# Designing a nanobody against 5-hydroxyisourate hydrolase

The target is bacterial 5-hydroxyisourate hydrolase, an enzyme of uric acid breakdown. The binding site spans several strands and neighbouring loops.

Target sequence: MISIKKILLSLASLPIILSAAEYQLSTHILDISKGGNAKNVKVELYKLENNNQWTKIDEKYTGENGRITDFLPYTNTQNTVSGVYKLKFYTKDYFDKENTKSFYPYIEVGFEASKDQKHYHVPLTLSPFGYSTYRGS

Starting nanobody sequence: QVQLVESGGGLVQPGGSLRLSCAASGSNLRFAAMGWYRQAPGEQRESVASMDPNGLTAYADSVKGRFTISRDNAKNTVALQMNSLKPEDTAVYYCHAFYDNSRYDAEYWGQGTQVTVSS

Computed backbone of the complex, before any changes:
């Protein structure tokens, strides 16, 4: 009596759920001394902890469009981004690559996020000896 | 929608003055980073003066102290006062608006106005 066990490797294609990742914090750097996007600028993200110490939680570089759009990702839970944050922009390194004298070794922008807001945009307009920021949309 | 229209160009003698104006329709300039650019024949377009929504300004070294950017949010215009004009300032001058939001930028250009500084 020949028992033939067919091993059927069912490649059950798991549905690839390619959802667009949702992010709650973006920034943009405009170099108004040149009228262009500031590319390849290092930006660090910090969160203020209960003991009043800053914890670095992310580090990214601005793209060709001067943007970082993927800070503070959702993972599968309710909005958990409430707290006090700061962005640290390494603008001196940017100007040094451009052979441009500048004043700030870096620029830090603190802001408070609440759970009631879905997204924050914290842009920086930049020149060698001045900067500006505002809550963007 | 968004349209930028420059005016105020023309012919002027060295040492003279001109005031350029840029009127916008289809959007509110108070939310834009505004700029003036210029391009001489055979050259790349260069930034001349700019102002962000908060009033931070920047000027090209070649025009600093001679040119002043300003905006009038009630009239939805941006202007460039050009004093002590030099032949090197001869170019087509363009108004530029840069709108930033969380996902992308939107930028708009005027068609340009000719400035000629000639004795």
């Amino acid at each position: 009596m020949i028992s033939i066990k067919k091993i059927l490797l069912s490649l059950a294609s798991l549905p690839i759920i390619l959802s667009a990742a949702e992010y709650q914090l973006s920034t943009h750097i405009l170099d108004i001394s040149k009228g262009g996007n500031a590319k390849n600028v290092k930006v660090e993200l910090y969160k203020l902890e209960n003991n009043n110490q800053w914890t670095k939680i992310d580090e990214k570089y601005t793209g060709e469009n001067g943007r970082i759009t993927d800070f503070l990702p959702y993972t599968n839970t309710q909005n958990t981004v409430s707290g006090v944050y700061k962005l640290k922009f390494y603008t001196k390194d940017y100007f040094d690559k451009e052979n441009t004298k500048s004043f700030y070794p870096y620029i830090e922008v603190g802001f408070e996020a609440s759970k009631d807001q879905k997204h924050y945009h914290v842009p920086l307009t930049l020149s060698p000896f001045g900067y500006s920021t505002y809550r963007g949309s | 929608q968004v349209q930028l229209v420059e005016s105020g160009g023309g012919l002027v003698q060295p040492g003279g003055s001109l005031r350029l104006s840029c009127a916008a329709s289809g959007s509110n300039l108070r939310f834009a980073a505004m700029g003036w650019y210029r391009q001489a024949p055979g050259e790349q377009r260069e930034s001349v003066a700019s102002m962000d929504p908060n009033g931070l300004t920047a000027y090209a070294d070649s025009v600093k102290g001679r040119f002043t950017i300003s905006r009038d949010n009630a009239k939805n215009t941006v202007a460039l006062q050009m004093n002590s004009l030099k032949p090197e300032d001869t170019a087509v001058y363009y108004c530029h608006a840069f709108y930033d939001n969380s996902r992308y930028d939107a930028e708009y250009w005027g068609q340009g106005t000719q400035v000629t500084v000639s004795s």

Relevant target residues include His28, Leu30, Arg67, His121, Thr125 and Ser132 in strands, and Ile32 and Tyr134 in loops. Numbering runs sequentially along each chain, without an antibody scheme. Every structure and outcome here is computed, and none is measured. Each step modifies the running best, initially the starting nanobody, and is compared with it.

## Step 1: p.Asn54Leu

What does a hydrophobic replacement for this CDR2 asparagine do?

Result: It is predicted to be harmless, and the running best stays. Asn54 hydrogen-bonds to target Ser132 and the Thr133 backbone, whereas leucine rests against Ser132 and Tyr134. Nonpolar contact may offset the lost bonds.

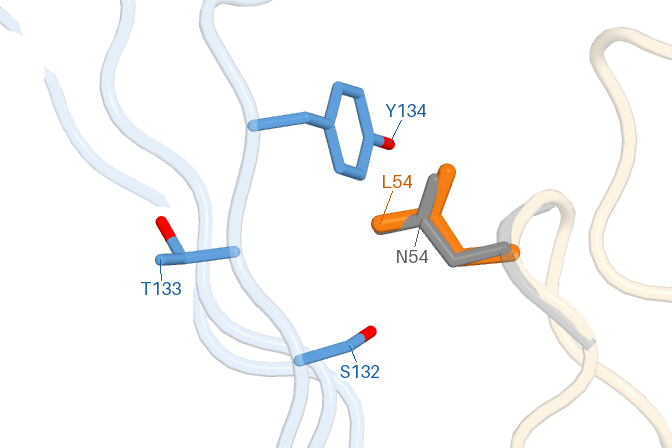
Position 54 changes from Asn (gray) to Leu (orange) beside target Ser132, Thr133 and Tyr134 (blue). Dashes in these pictures mark polar contacts in a single prediction; the discussion ignores those that don't recur across predictions.

## Step 2: p.Arg30Ile/p.Asn101Ser

What follows from removing a CDR1 charge and shortening a CDR3 side chain?

Result: The variant ranks about level and is set aside. Neither residue at binder position 30 touches the target steadily. Position 101 loses its backbone hydrogen bond to target His121 but keeps the one to Arg67.

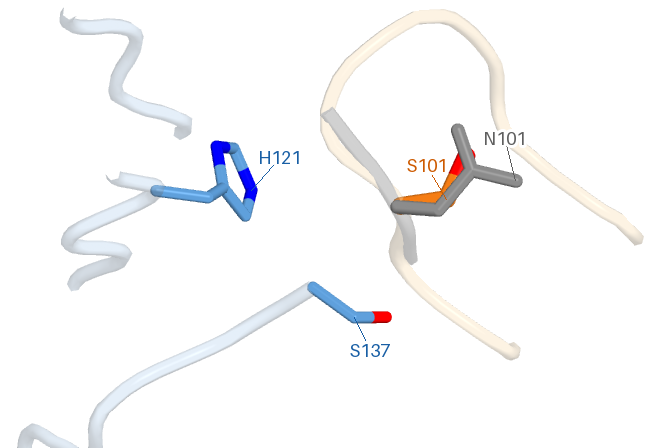
p.Asn101Ser is shown with target His121 and Ser137.

## Step 3: p.Pro53Leu

How does leucine compare with proline in CDR2?

Result: The variant is predicted to bind better and becomes the running best. Both residues lie against target Tyr134, so the contacts alone do not explain the gain. Leucine may fit the ring more closely or relax the loop.

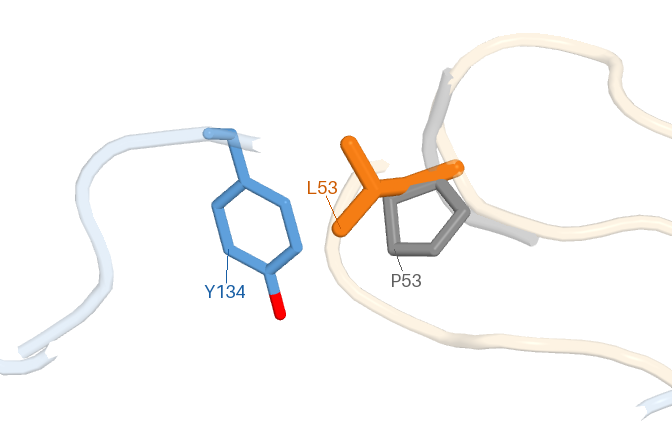
p.Pro53Leu is shown with target Tyr134.

## Step 4: p.Thr57Lys/p.Ser102Tyr

What happens with lysine in CDR2 and an aromatic ring in CDR3?

Result: Predicted binding is about unchanged, so neither is kept. Binder position 57 only grazes target Ile32 either way. Tyr102 retains serine's contacts with target His119 and His121 and leans on Ser137, while binder Asn101 loses its bond to His121.

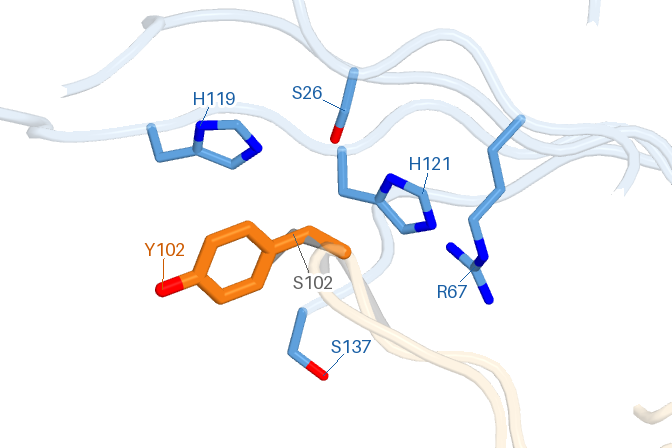
p.Ser102Tyr is shown with target His119, His121 and Ser137.

## Step 5: p.Asp100Glu/p.Ser102Ala

How does CDR3 respond to a longer acid and one less hydroxyl?

Result: This pair comes out ahead in the prediction and is carried forward. Glu100 keeps the salt bridge to target Arg67 and the hydrogen bond to His121, exchanging a bond to His28 for one to Tyr134. Ala102 leaves target His119 and Ser137, stays against His121, and bonds to Arg67 through its backbone. Neither substitution can be credited alone.

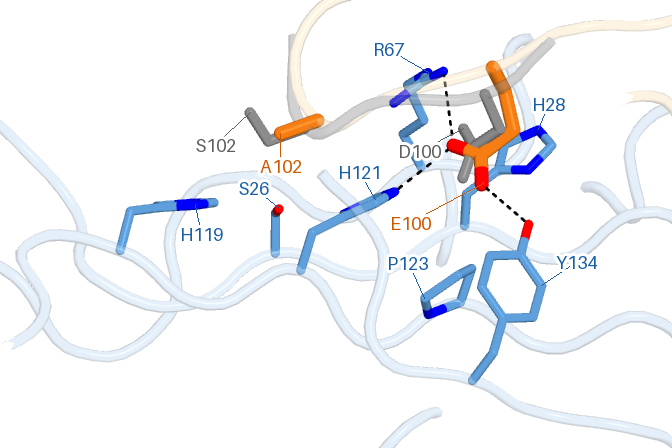
p.Asp100Glu/p.Ser102Ala is shown with target His28, Arg67, His121 and Tyr134.

## Step 6: p.Arg30Ile/p.Asn101Ser

How does the pair from step 2 fare on this background?

Result: Now it ranks worse and is dropped. Binder position 30 still has no steady partner, and Ser101 preserves the backbone bond to target Arg67. The contacts do not explain the decline, but the same substitutions evidently can fare differently as their surroundings change.

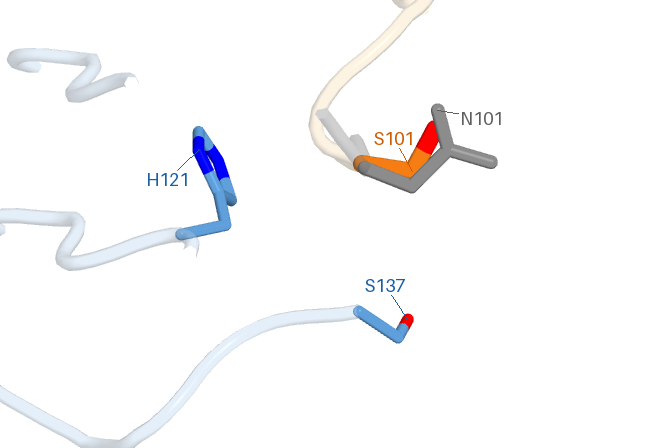
p.Asn101Ser is shown near target His121 and Ser137.

## Step 7: p.Ala33Phe/p.Asn101Ser

What if a CDR1 phenylalanine accompanies that CDR3 serine?

Result: The variant is a poorer predicted binder and is discarded. Binder Ala33 brushes target Leu30, whereas phenylalanine presses against Leu30, Thr125 and Tyr134. Ser101 keeps its bond to target Arg67, but binder Phe98 loses touch with target His28. The new ring may crowd the site, though Ser101 could also contribute.

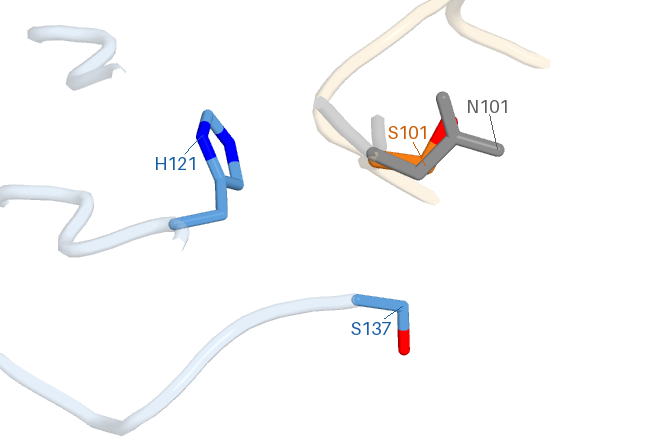
p.Asn101Ser appears beside target His121 and Ser137.

## Step 8: p.Ser50Gly/p.Glu100Leu

What comes of glycine in CDR2 and leucine in CDR3?

Result: The pair falls far behind in the prediction and is rejected. Gly50 lacks serine's hydrogen bond to the target Ile32 backbone. Leu100 touches target His28, Leu30 and Tyr134 but forfeits the Arg67 salt bridge and glutamate's hydrogen bonds. Removing the acid from these polar partners is a likely cause, although it is not tested alone.

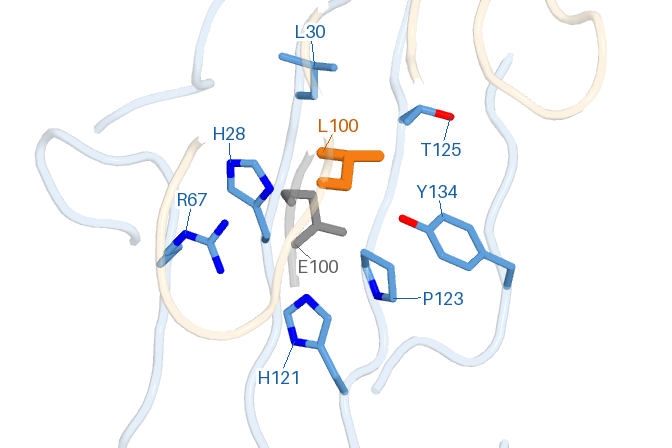
p.Glu100Leu is shown with target His28, Leu30, Arg67, His121 and Tyr134.

## Step 9: p.Glu100Asp/p.Asn101Ser

What is the effect of shortening both CDR3 neighbours?

Result: The prediction changes little, and Glu100 and Asn101 stay. Asp100 holds the salt bridge to target Arg67 and hydrogen-bonds to His28 and His121. Ser101 adds a backbone bond to His121, while binder Ala102 loses its own to Arg67. Charge at position 100 seems to matter more than length.

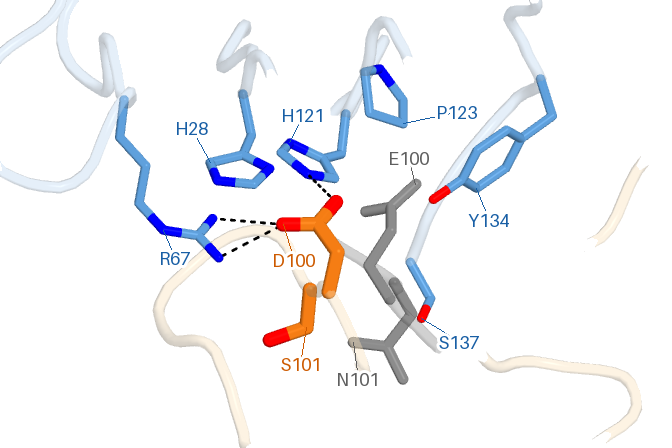
p.Glu100Asp/p.Asn101Ser is shown with target His28, Arg67 and His121.

## Step 10: p.Asp52Ser/p.Leu53Tyr

How does CDR2 take a serine and a tyrosine side by side?

Result: The variant is predicted to bind far worse and is not kept. Ser52 still touches target Thr125 but loses aspartate's hydrogen bonds to Thr125 and Ser132. Tyr53, like leucine, meets target Tyr134, while binder Asn54 loses its bond to the target Thr133 backbone. The aspartate may organize this loop, though tyrosine's bulk could also be responsible.

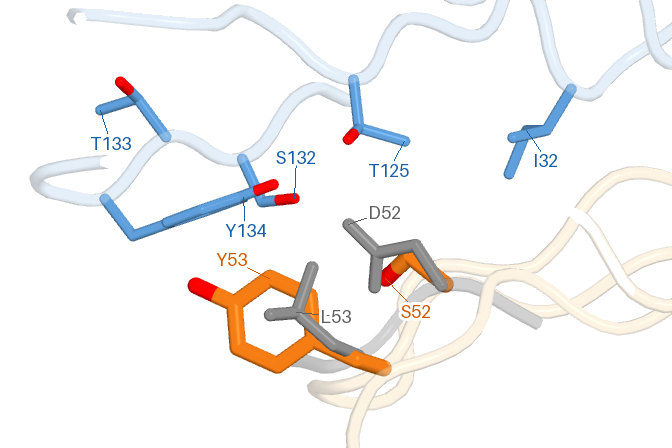
p.Asp52Ser/p.Leu53Tyr is shown with target Thr125, Ser132 and Tyr134.

## Step 11: p.Ser50Met/p.Asn101Pro

What do methionine in CDR2 and proline in CDR3 bring?

Result: Together they are predicted to be harmful, leaving the running best in place. Met50 replaces the hydrogen bond to the target Ile32 backbone with contacts to Ile32 and Gly35. Pro101 keeps the backbone bond to target Arg67, but binder Glu100 switches a bond from target Tyr134 to His28. Either methionine's size or proline's rigidity might be the cost.

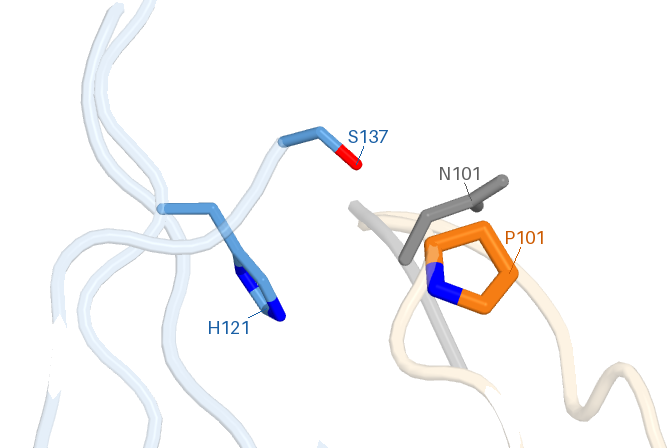
p.Asn101Pro is shown with target His121 and Ser137.

## Step 12: p.Ala102Ser/p.Arg103Tyr

What happens when CDR3 regains its serine and trades arginine for tyrosine?

Result: The variant ranks much the same and is not adopted. Ser102 adds hydrogen bonds to target His119 and the Ser137 backbone, while either residue at binder position 103 only skims target Arg67. The added bonds may merely replace bonds to water.

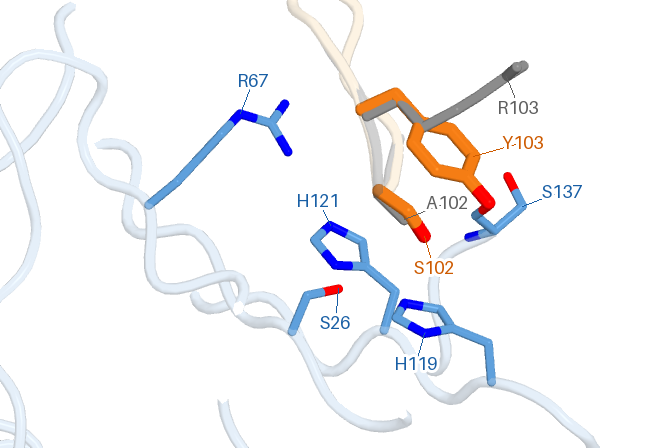
p.Ala102Ser/p.Arg103Tyr is shown with target Arg67, His119, His121 and Ser137.

## Step 13: p.Ala32Val/p.Asn54Leu

How does the CDR2 leucine from step 1 fare alongside a CDR1 valine?

Result: The combination is a better predicted binder and becomes the running best. Binder Ala32 has no steady contact, whereas valine lightly touches target Leu30, Thr125 and Tyr134. Leu54 again exchanges hydrogen bonds for contact with target Ser132 and Tyr134, and binder Ser50 loses its bond to target Ile32. Leucine's earlier neutrality suggests a role for valine, but the background differs, so the credit remains uncertain.

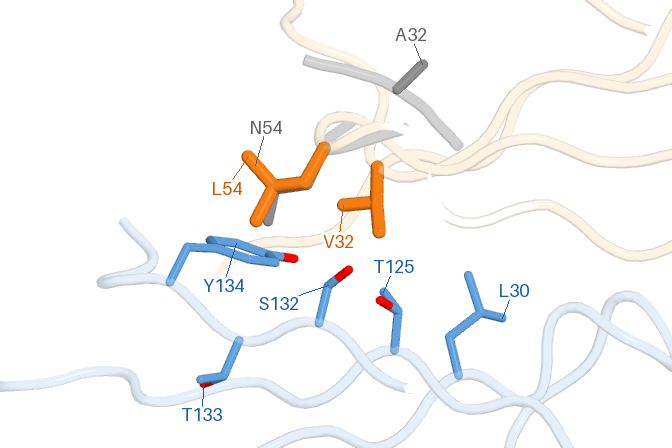
p.Ala32Val/p.Asn54Leu is shown with target Leu30, Thr125, Ser132 and Tyr134.

## Step 14: p.Leu54Gln

What does an amide do at this CDR2 position now?

Result: The substitution is predicted to be harmless, and leucine stays. Gln54 remains against target Ser132, but both it and binder Leu53 lose contact with target Tyr134. Position 54 apparently need not be hydrophobic.

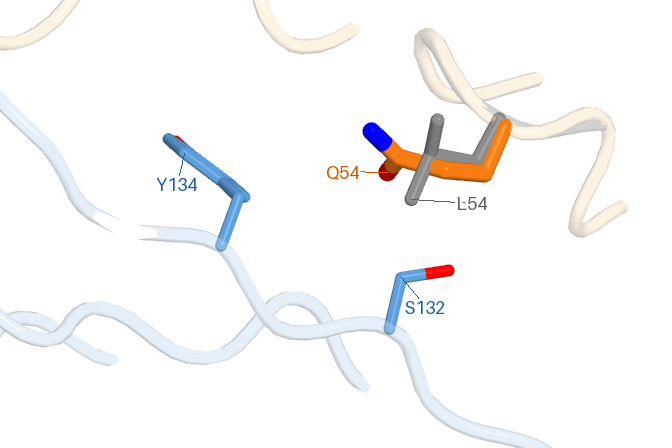
p.Leu54Gln is shown with target Ser132 and Tyr134, with the old binder laid onto the new pose.

## Step 15: p.Leu54Trp

And what does a large aromatic ring do there?

Result: It comes out about even in the prediction, so leucine is retained. Trp54 contacts the same target residues, Ser132 and Tyr134, while binder Leu53 loses touch with Tyr134. Such tolerance suggests that position 54 has room to spare.

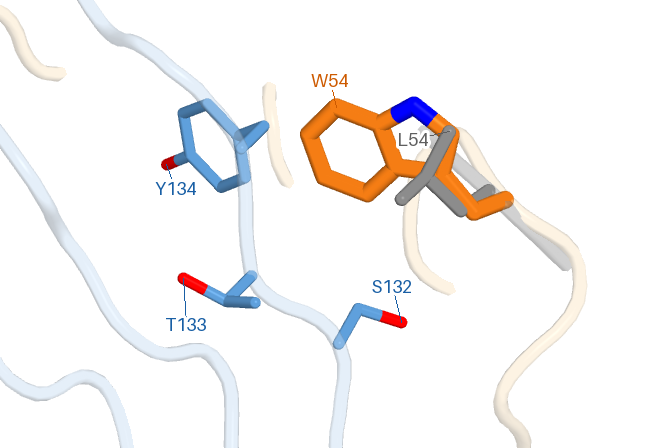
p.Leu54Trp is shown with target Ser132, Thr133 and Tyr134.

## Step 16: p.Val32Leu/p.Leu53Asp

What follows from enlarging the CDR1 valine and adding an acid to CDR2?

Result: The variant ranks far worse and is discarded. It cannot be placed reliably on the target, so its contacts are unknown. Binder Leu32 might crowd target Leu30, Thr125 and Tyr134, which valine just reaches. Alternatively, binder Asp53 might put an unfavorable charge against the Tyr134 ring.

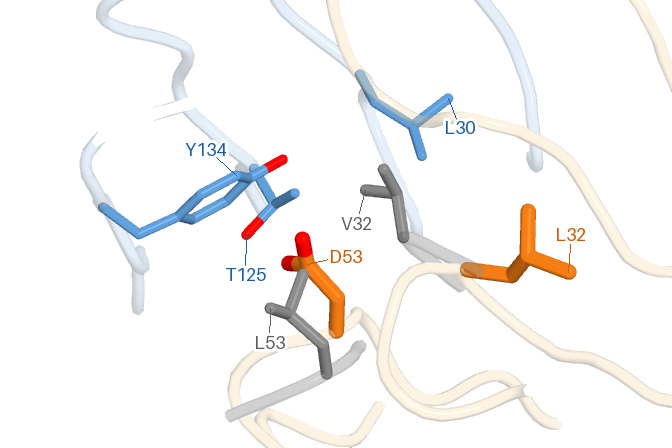
p.Val32Leu/p.Leu53Asp is shown with target Leu30, Thr125 and Tyr134, with the variant laid onto the earlier design's pose.

## The resulting design

The overall best comes from step 13 and carries p.Ala32Val/p.Pro53Leu/p.Asn54Leu/p.Asp100Glu/p.Ser102Ala. It is predicted to bind far better than the starting nanobody, and its interface is modelled with confidence.

Final sequence: QVQLVESGGGLVQPGGSLRLSCAASGSNLRFVAMGWYRQAPGEQRESVASMDLLGLTAYADSVKGRFTISRDNAKNTVALQMNSLKPEDTAVYYCHAFYENARYDAEYWGQGTQVTVSS

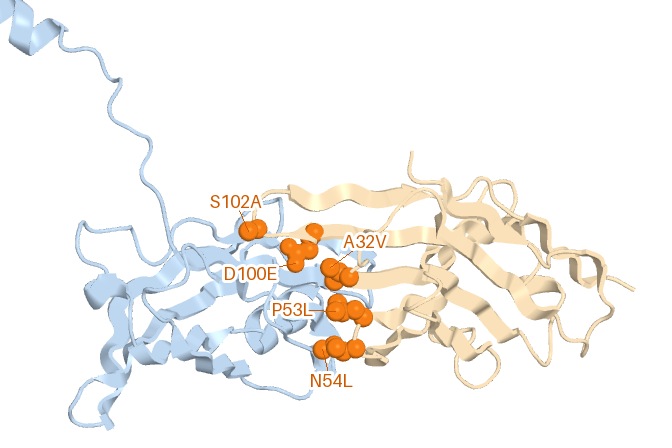
The final complex shows the target in pale blue, the binder in pale orange, and side chains that differ from the start as orange spheres.

## What this target wants from a binder

In CDR3, the predictions favor an acid at position 100, facing target Arg67, His28 and His121. The backbone of binder residues 101, 102 and 104 also bonds to Arg67, while binder Phe98 covers target His28 and Leu30.

In CDR2, they favor Asp52 bonding to target Thr125 and Ser132, with Leu53 beside target Tyr134. Binder Leu56 and Ala58, never varied, provide nonpolar contact around target Ile32. Positions 54 and 102 accept varied side chains, while the best design has modest ones at binder positions 32, 33 and 50: valine, alanine and serine.

The predictions argue against removing either acid, adding bulk at binder positions 32, 33 or 50, and placing tyrosine or aspartate at 53. Each of these warnings comes from paired substitutions, so individual blame remains an inference.